The binder covered a mixed surface on a nucleotidyltransferase domain-containing protein from Oscillospiraceae, where aromatic and aliphatic side chains from strands, helices and loops lay among charged residues. The binder was a nanobody (VHH), numbered here sequentially along its chain rather than by an antibody scheme. All structures and binding outcomes were computed, not measured.

Target sequence: MKELDFIRDQIVRIADPTRIYLFGSYARGTQRPESDFDICIVARTENKRRLLTELYFLVEAEHPIDFLLYTPEEWEACLADELSFASQLSREGVLLYG

Starting nanobody: QVQLQESGGGLVQAGGSLRLSCAASGSIFSIIVMGWYRQAPGKQRELVAAIFSSGGTDYANSVKGRFTISRDNAANTVYLQMNSLKPEDTAVYYCNVDGFSSDGYGFVYWGQGTQVTVSS

The two are predicted to dock like this:
């Protein structure tokens, strides 16, 4: 929990997101000690590659992090399909921010 | 318009291997995640494996160590290598993309599914 709070706060400062979710094995409780955190970020950006590069470079964590990034417009559009990856993530993920 | 073309399904004995592939065609502007889902009779569709634009992956616990997702970024193609197959892997496997086409339509694309049957 403390590590996730620290990760969340860093992402908020870097990306000003509308939402952050934890997903994947840590959200399901099936993680191994060496497992990566899977973090989904919904944030406005004119350049997704640049933002992802900044996140990978600047976010400090004890575990490696895999980032998944949607803009708010992409997120809402994908949620319109109840079976999409985004929709499954929104139901099964752990909301960290938003 | 984006279309997903799946291949590689079929009948295989327990312990065997199959390789699924899914090629995305059409004008895709942005791919956020590609992956494989499966649905067995009487069950809900479930995630099998996903690969993110960043290169990160997520696997269902039941397939970890046996299945490997990979992708050819240049060809917008995703693969699922399925080893050590079990009868409980029997299902229709669906390719899925969350993404945006350059013509402004659709953010979610699904293949029509390919049957995988694992006999004991």
């Amino acid at each position: 929990m403390k590590e996730l709070d620290f990760i969340r706060d860093q992402i908020v400062r870097i990306a000003d997101p509308t939402r952050i979710y934890l997903f994947g094995s840590y959200a399901r409780g099936t993680q191994r000690p060496e497992s990566d955190f899977d973090i989904c970020i919904v944030a406005r950006t004119e350049n997704k590659r640049r933002l992802l590069t900044e996140l990978y470079f600047l976010v400090e964590a004890e575990h490696p992090i895999d980032f998944l990034l949607y803009t708010p417009e992409e997120w809402e559009a994908c949620l319109a399909d109840e079976l999409s990856f985004a929709s499954q993530l929104s139901r099964e993920g752990v909301l960290l921010y938003g | 318009q984006v279309q997903l073309q799946e291949s590689g399904g079929g009948l295989v004995q327990a312990g065997g291997s199959l390789r699924l592939s899914c090629a995305a065609s059409g004008s895709i502007f942005s791919i956020i995640v590609m992956g494989w889902y499966r649905q067995a009779p009487g069950k809900q569709r479930e995630l099998v494996a996903a690969i993110f634009s960043s290169g990160g992956t997520d696997y269902a616990n039941s397939v970890k160590g046996r299945f490997t997702i990979s992708r050819d970024n240049a060809a917008n193609t995703v693969y699922l290598q399925m080893n050590s197959l079990k009868p409980e892997d029997t299902a229709v496997y669906y390719c899925n993309v969350d993404g945006f086409s350059s013509d402004g339509y659709g953010f979610v694309y699904w293949g029509q599914g390919t049957q995988v049957t694992v006999s004991s």

Each trial mutated the best design so far, called the incumbent, and was compared with it. Mutations always refer to the binder.

## Trial 1

It would seem that Asp58Asn, in CDR2, left predicted affinity lower. The aspartate had formed a salt bridge with target Arg28 while sitting near the like-charged target Asp38. Asparagine hydrogen-bonded to Asp38 but gave up the bridge, which suggests that the attraction was worth more than relief from the repulsion. Elsewhere, binder Asn61 gained a hydrogen bond to target Thr30, and binder Trp110 lost its bond to target Asp81. The starting design was kept.

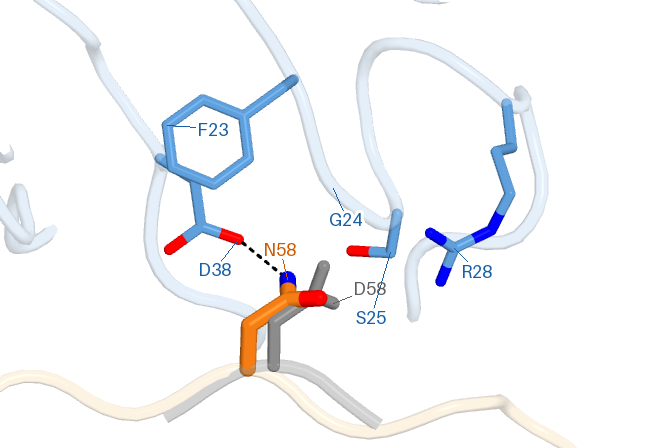
Asp58Asn near target Arg28 and Asp38, with the old side chain gray, the new one orange and target residues blue. The close-ups each come from a single predicted structure, whose polar contacts are dashed; the discussion ignores those that don't recur across predictions.

## Trial 2

Against the incumbent, Asp98Glu/Ser102Glu in CDR3 won on predicted binding. Like the aspartate, Glu98 lay against target Cys78 and Phe85 and hydrogen-bonded to Tyr70 and the Ala86 backbone, but it also reached the Phe85 backbone. Binder Tyr37 switched its hydrogen bond from target Gln88 to that backbone too. Position 102 made no lasting contact before or after, so the longer reach of Glu98 was the likelier cause, though it was not tested alone. Both mutations were carried forward.

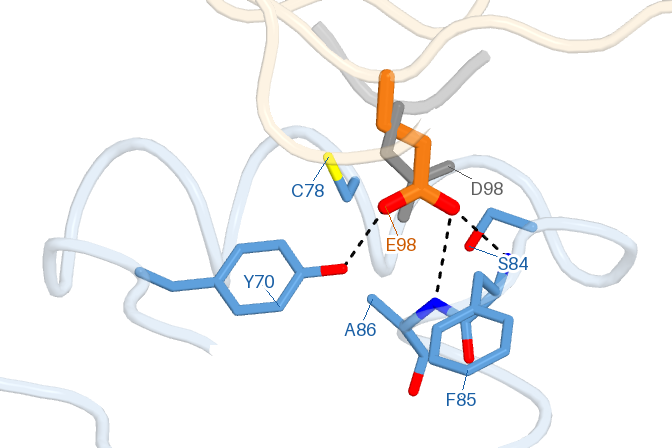
Asp98Glu with target Tyr70, Cys78, Phe85 and Ala86.

## Trial 3

The predicted affinity conferred by Ile32Trp/Phe52Trp trailed the incumbent's by a wide margin. Ile32 in CDR1 had rested against target Tyr70 and Glu74, and Phe52 in CDR2 against target Phe23, Leu68 and Phe85. The variant could not be placed reliably on the target, perhaps because one or both tryptophans were too bulky.

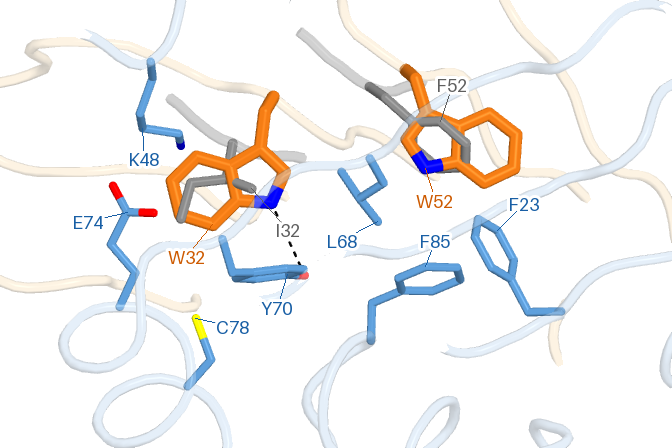
Ile32Trp/Phe52Trp with target Phe23, Leu68, Tyr70, Glu74 and Phe85.

## Trial 4

With Ile32Leu, the binder was predicted to hold the target more loosely. Leucine kept the contact with target Tyr70 but traded Glu74 for Leu68, while binder Ser54 lost its packing with target Tyr56 and its hydrogen bond to the Phe67 backbone. As the two isomers are equally large, the shape of the β-branched isoleucine probably mattered.

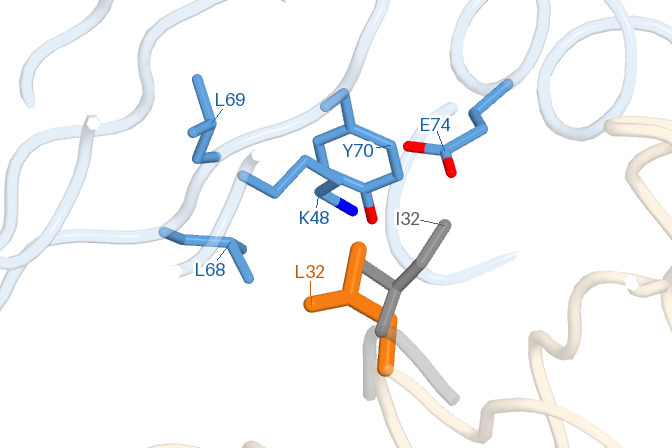
Ile32Leu with target Leu68, Tyr70 and Glu74.

## Trial 5

The main point about Glu98Asp/Phe100Tyr was that it greatly weakened the modelled interaction. No dependable complex emerged. The pair shortened the side chain that reached the backbone of target Phe85 and added a hydroxyl to the CDR3 ring lying against target Glu74. Asp98 had supported a defined interface in the starting design, so the shortening alone hardly explained the result.

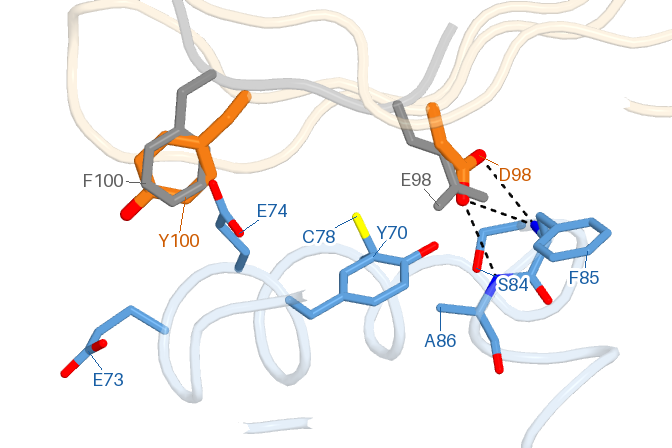
Glu98Asp/Phe100Tyr with target Tyr70, Glu74, Phe85 and Ala86.

## Trial 6

The outcome of Phe100Lys was a complex of about the same predicted stability. The phenyl ring had lain against target Glu74, whereas the lysine only grazed it and formed no salt bridge. The ring thus appeared dispensable, but the incumbent was retained.

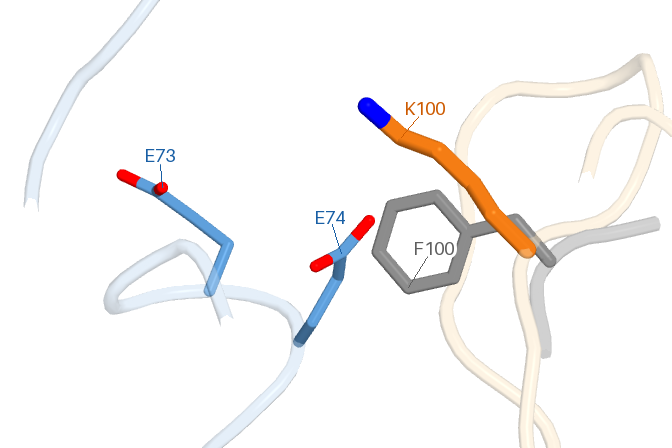
Phe100Lys beside target Glu73 and Glu74.

## Trial 7

It appeared that Tyr59Phe/Val108Leu lowered predicted affinity. Position 59 in CDR2 bonded to target Arg28 through its backbone, and that bond survived removal of the hydroxyl. In CDR3, Val108 had fitted against target Cys78, Asp81 and Ser84, and leucine lost Cys78. A poorer fit there was plausible, although neither mutation was isolated.

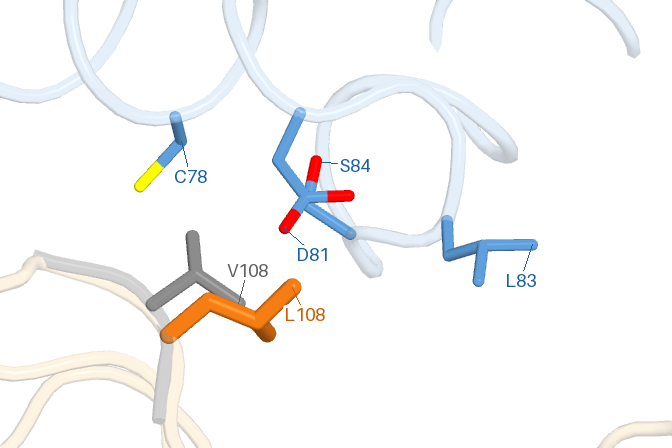
Val108Leu with target Cys78, Asp81 and Ser84.

## Trial 8

Against the incumbent, Glu98Ile lost heavily on predicted binding, and its placement on the target was uncertain. An isoleucine side chain cannot replace the hydrogen bonds to target Tyr70 and the backbone of Phe85 and Ala86. This lone mutation suggested that position 98 needed a polar tip as well as hydrophobic contact.

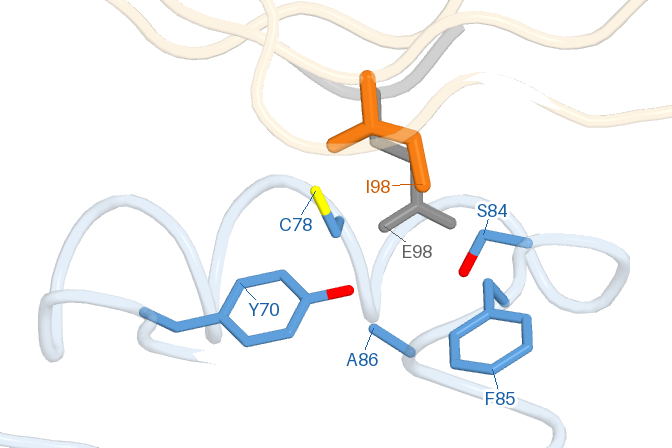
Glu98Ile, overlaid on the earlier design's pose, with target Tyr70, Cys78, Phe85 and Ala86.

## Trial 9

The affinity computed for Glu98Ser/Val108Ile fell far short of the incumbent's. No trustworthy pose was obtained. Serine was probably too short to span target Tyr70 and the Phe85 backbone, and the effect of extra bulk at 108, beside target Cys78, could not be separated.

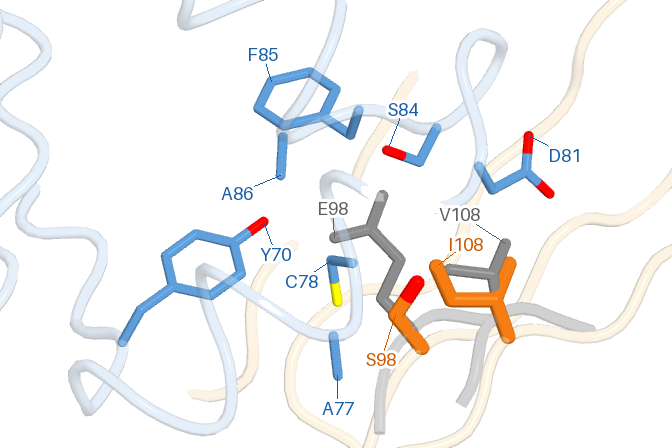
Glu98Ser/Val108Ile, superposed on the earlier design's pose, with target Tyr70, Cys78, Asp81 and Phe85.

## Trial 10

As for Phe52Trp/Asp58Tyr, the variant was predicted to bind much more loosely. Trp52 kept target Leu68 and Phe85 but lost Phe23. Tyr58 settled against target Phe23 and Gly24 without the salt bridge to Arg28, and the backbone bond from binder Tyr59 to Arg28 also disappeared. As in trial 1, removing the charge at 58 accompanied a loss, though the tryptophan may have shared the blame.

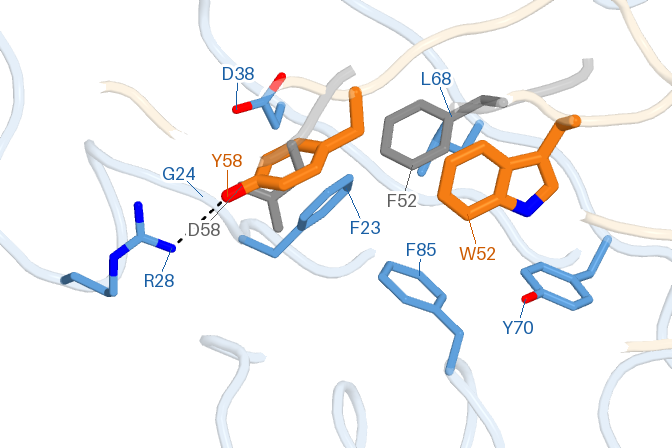
Phe52Trp/Asp58Tyr with target Phe23, Gly24, Arg28, Leu68 and Phe85.

## Trial 11

Val33Tyr/Glu98Tyr/Val108Leu sharply weakened the predicted interaction. The binding geometry was left unresolved. Val33 in CDR1 had touched target Leu68 and Phe85, and all three mutations enlarged side chains around the Cys78 to Phe85 stretch. Crowding and loss of the Glu98 hydrogen bonds were both possible causes.

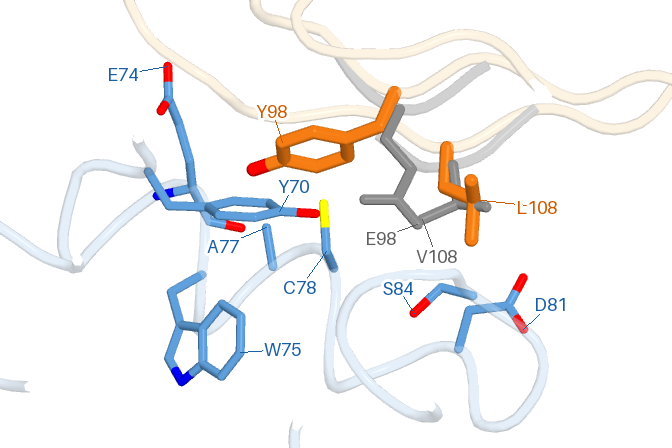
Glu98Tyr/Val108Leu, laid over the earlier design's pose, with target Tyr70, Cys78, Asp81 and Ser84.

## Trial 12

The result of Asp58Glu/Phe100Thr/Asp103Trp was a more stable modelled complex. Glu58 preserved the salt bridge with target Arg28 and remained near Asp38. Thr100 replaced ring packing with a hydrogen bond to target Glu74, a natural partner for a hydroxyl, while position 103 in CDR3 had no persistent contact either way. The gain came even though binder Val33 lost target Leu68 and Phe85, and binder Tyr59 its backbone bond to Arg28. No single mutation could be credited, and all three entered the incumbent.

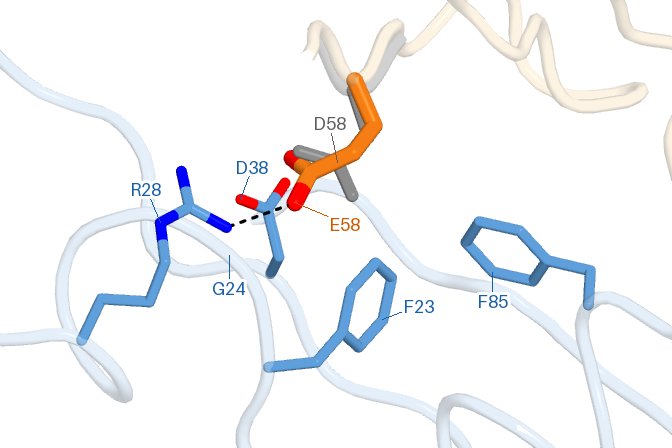
Asp58Glu with target Phe23, Arg28, Asp38 and Phe85.

## Trial 13

It would seem that Ser53Leu/Thr100His/Gly106Ile left predicted affinity far lower. The variant found no well-defined position. Ser53 in CDR2 had only brushed target Leu52, and Gly106 in CDR3 target Glu74 and Ala77. Larger residues may have lacked room or distorted the loops, and the threonine hydroxyl that bonded to Glu74 was gone.

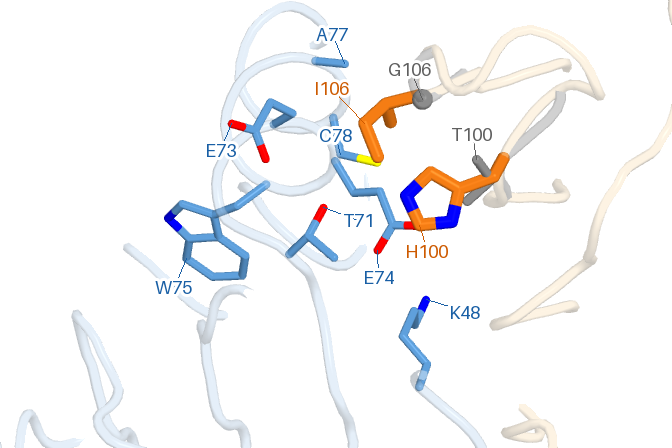
Thr100His/Gly106Ile, overlaid on the earlier design's pose, with target Glu73, Glu74 and Ala77.

## Trial 14

Against the incumbent, Ser30Leu/Tyr59Gln/Phe107Ile likely lost on predicted binding. Position 30 in CDR1 gave up a marginal contact with target Lys48, while 59 and 107 stayed at the fringes of target Arg28 and Cys78, respectively. Binder Val33 even regained target Leu68 and Phe85, so the contacts did not explain the loss.

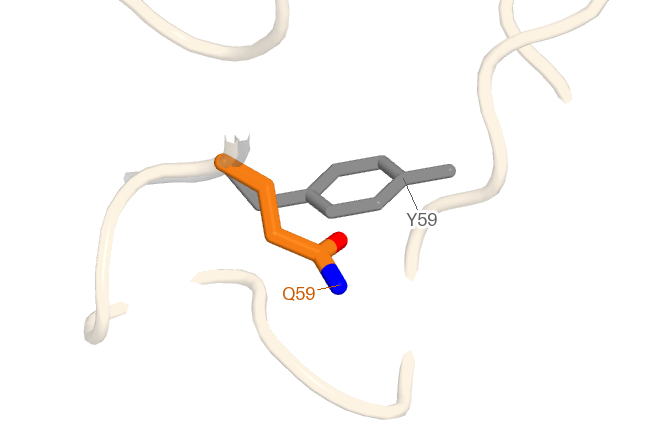
Tyr59Gln, with no target residue near enough to draw.

## Trial 15

The expected affinity with Ser54Ala/Glu98Gln/Phe107Lys lay well below the incumbent's, a large loss. Ala54 in CDR2 still touched target Tyr56 but lost the hydrogen bonds to it and to the Phe67 backbone, and Lys107 drifted from target Cys78. Gln98 reproduced the glutamate's hydrogen bonds. A charged carboxylate may make those bonds stronger than an amide does, but the accompanying mutations left this unproven.

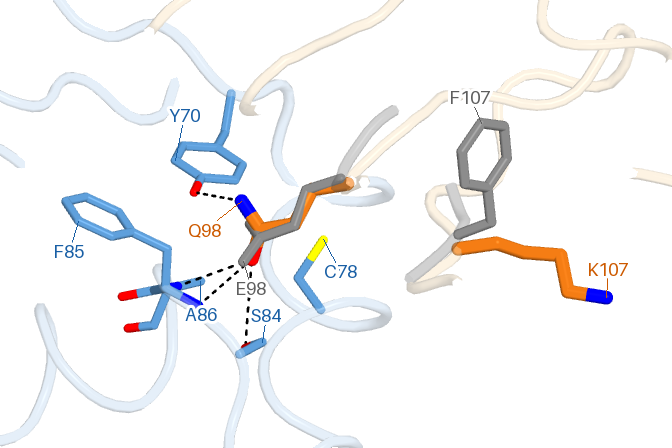
Glu98Gln/Phe107Lys with target Tyr70, Cys78, Phe85 and Ala86.

## Trial 16

With Ser54Pro, the binder was predicted to grip the target more tightly. Proline abandoned the serine's contacts with target Tyr56 and Phe67 and made no stable ones of its own. Meanwhile binder Val33 recovered target Leu68 and Phe85, and binder Phe52 exchanged Phe85 for Asp66. Proline restricts the backbone and may have held CDR2 in a shape that seated these neighbours better. The serine's hydrogen bonds were evidently not essential, and Pro54 was carried forward.

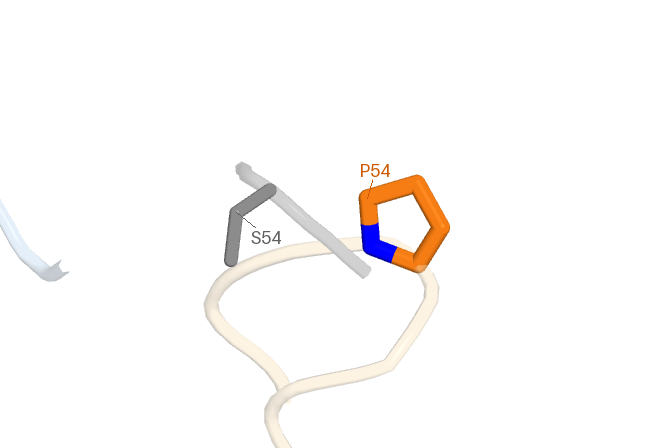
Ser54Pro, with the old binder laid onto the new pose and no target residue close enough to show.

## Trial 17

The notable thing about Ala50Val/Gly56Asn/Glu98Gln was that it severely weakened the computed interaction. No convincing complex was modelled. In CDR2, Ala50 had sat against target Phe85 and Gly56 had skimmed target Asp66, so both may have needed to stay small. Gln98 again appeared in a large loss without being isolated.

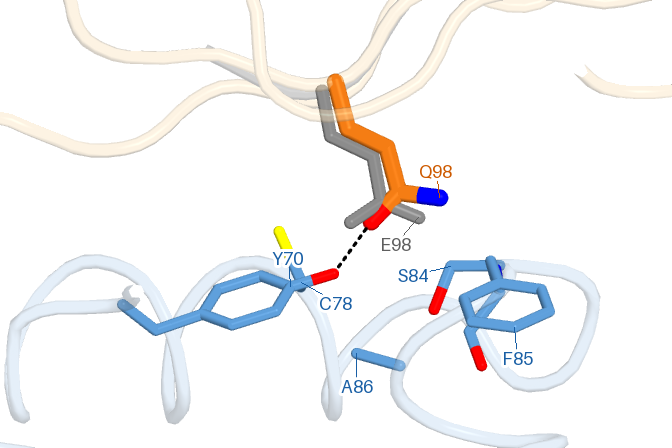
Glu98Gln with target Tyr70, Cys78, Phe85 and Ala86.

## Trial 18

The outcome of Gly56Arg was a strongly destabilized complex in the prediction. Where glycine had scarcely met target Asp66, arginine lay against it and formed a salt bridge, so the contacts did not account for the result. The CDR2 turn may have required backbone angles that glycine adopts most easily, which would also fit trial 17.

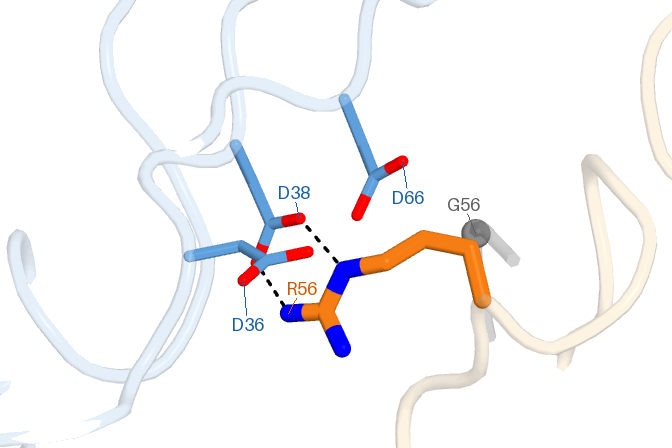
Gly56Arg near target Asp36, Asp38 and Asp66.

## Trial 19

It appeared that Glu98Ser/Val108Thr left predicted affinity much lower. Ser98 lost all the glutamate's hydrogen bonds and kept only a faint contact with target Cys78. Thr108, shaped like valine but polar, retained target Asp81 and lost Cys78 and Ser84. Binder Phe52 also parted from target Phe67, and binder Glu58 from target Phe85. The mutations together seem to have loosened the hold of CDR3.

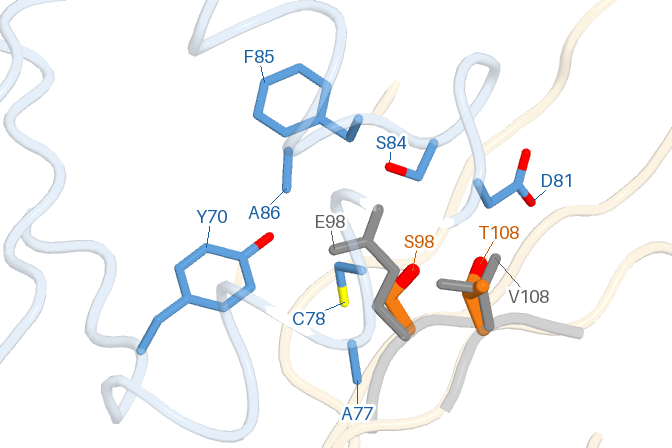
Glu98Ser/Val108Thr with target Tyr70, Cys78, Asp81, Ser84 and Phe85.

## The final design and the target's preferences

The best design was that of trial 16, carrying Ser54Pro/Asp58Glu/Asp98Glu/Phe100Thr/Ser102Glu/Asp103Trp. Its interface was modelled with confidence, and its predicted binding was far better than that of the start.

Final nanobody: QVQLQESGGGLVQAGGSLRLSCAASGSIFSIIVMGWYRQAPGKQRELVAAIFSPGGTEYANSVKGRFTISRDNAANTVYLQMNSLKPEDTAVYYCNVEGTSEWGYGFVYWGQGTQVTVSS

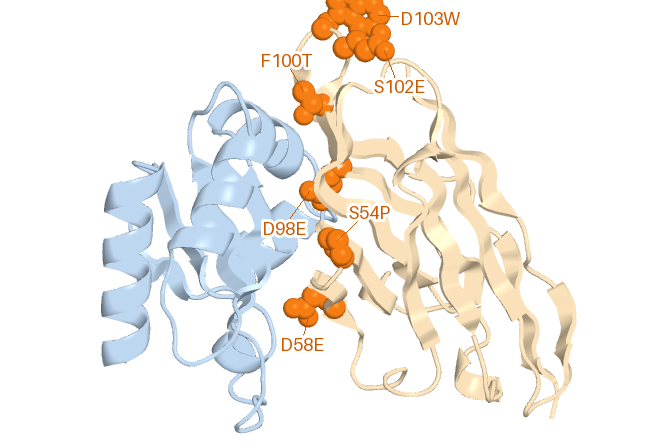
The whole final complex, with the target pale blue, the binder pale orange and side chains that differ from the start as orange spheres.

The predictions favored a binder that surrounded target Phe85 with compact hydrophobic residues (Val33, Leu47 and Ala50) and set Phe52 against target Phe23, Phe67 and Leu68. They favored isoleucine at 32, against target Tyr70, and valine at 108, against Cys78, Asp81 and Ser84. Framework Tyr37 and Trp110 added hydrogen bonds to the Phe85 backbone and Asp81, respectively.

Among polar positions, they favored glutamate at 98, long enough to link target Tyr70 with the backbone of Phe85 and Ala86; every variant that replaced it was predicted to bind far worse. An acid at 58 suited target Arg28 despite the nearby Asp38. Position 100 was more tolerant, ending as a threonine bonded to target Glu74, and the value of Glu102 and Trp103 was never separated. In CDR2, proline at 54 and glycine at 56 were preferred, probably for loop shape. The predictions argued against enlarging the closely fitted hydrophobic residues, removing the acids at 58 and 98, or giving up Gly56 for a salt bridge.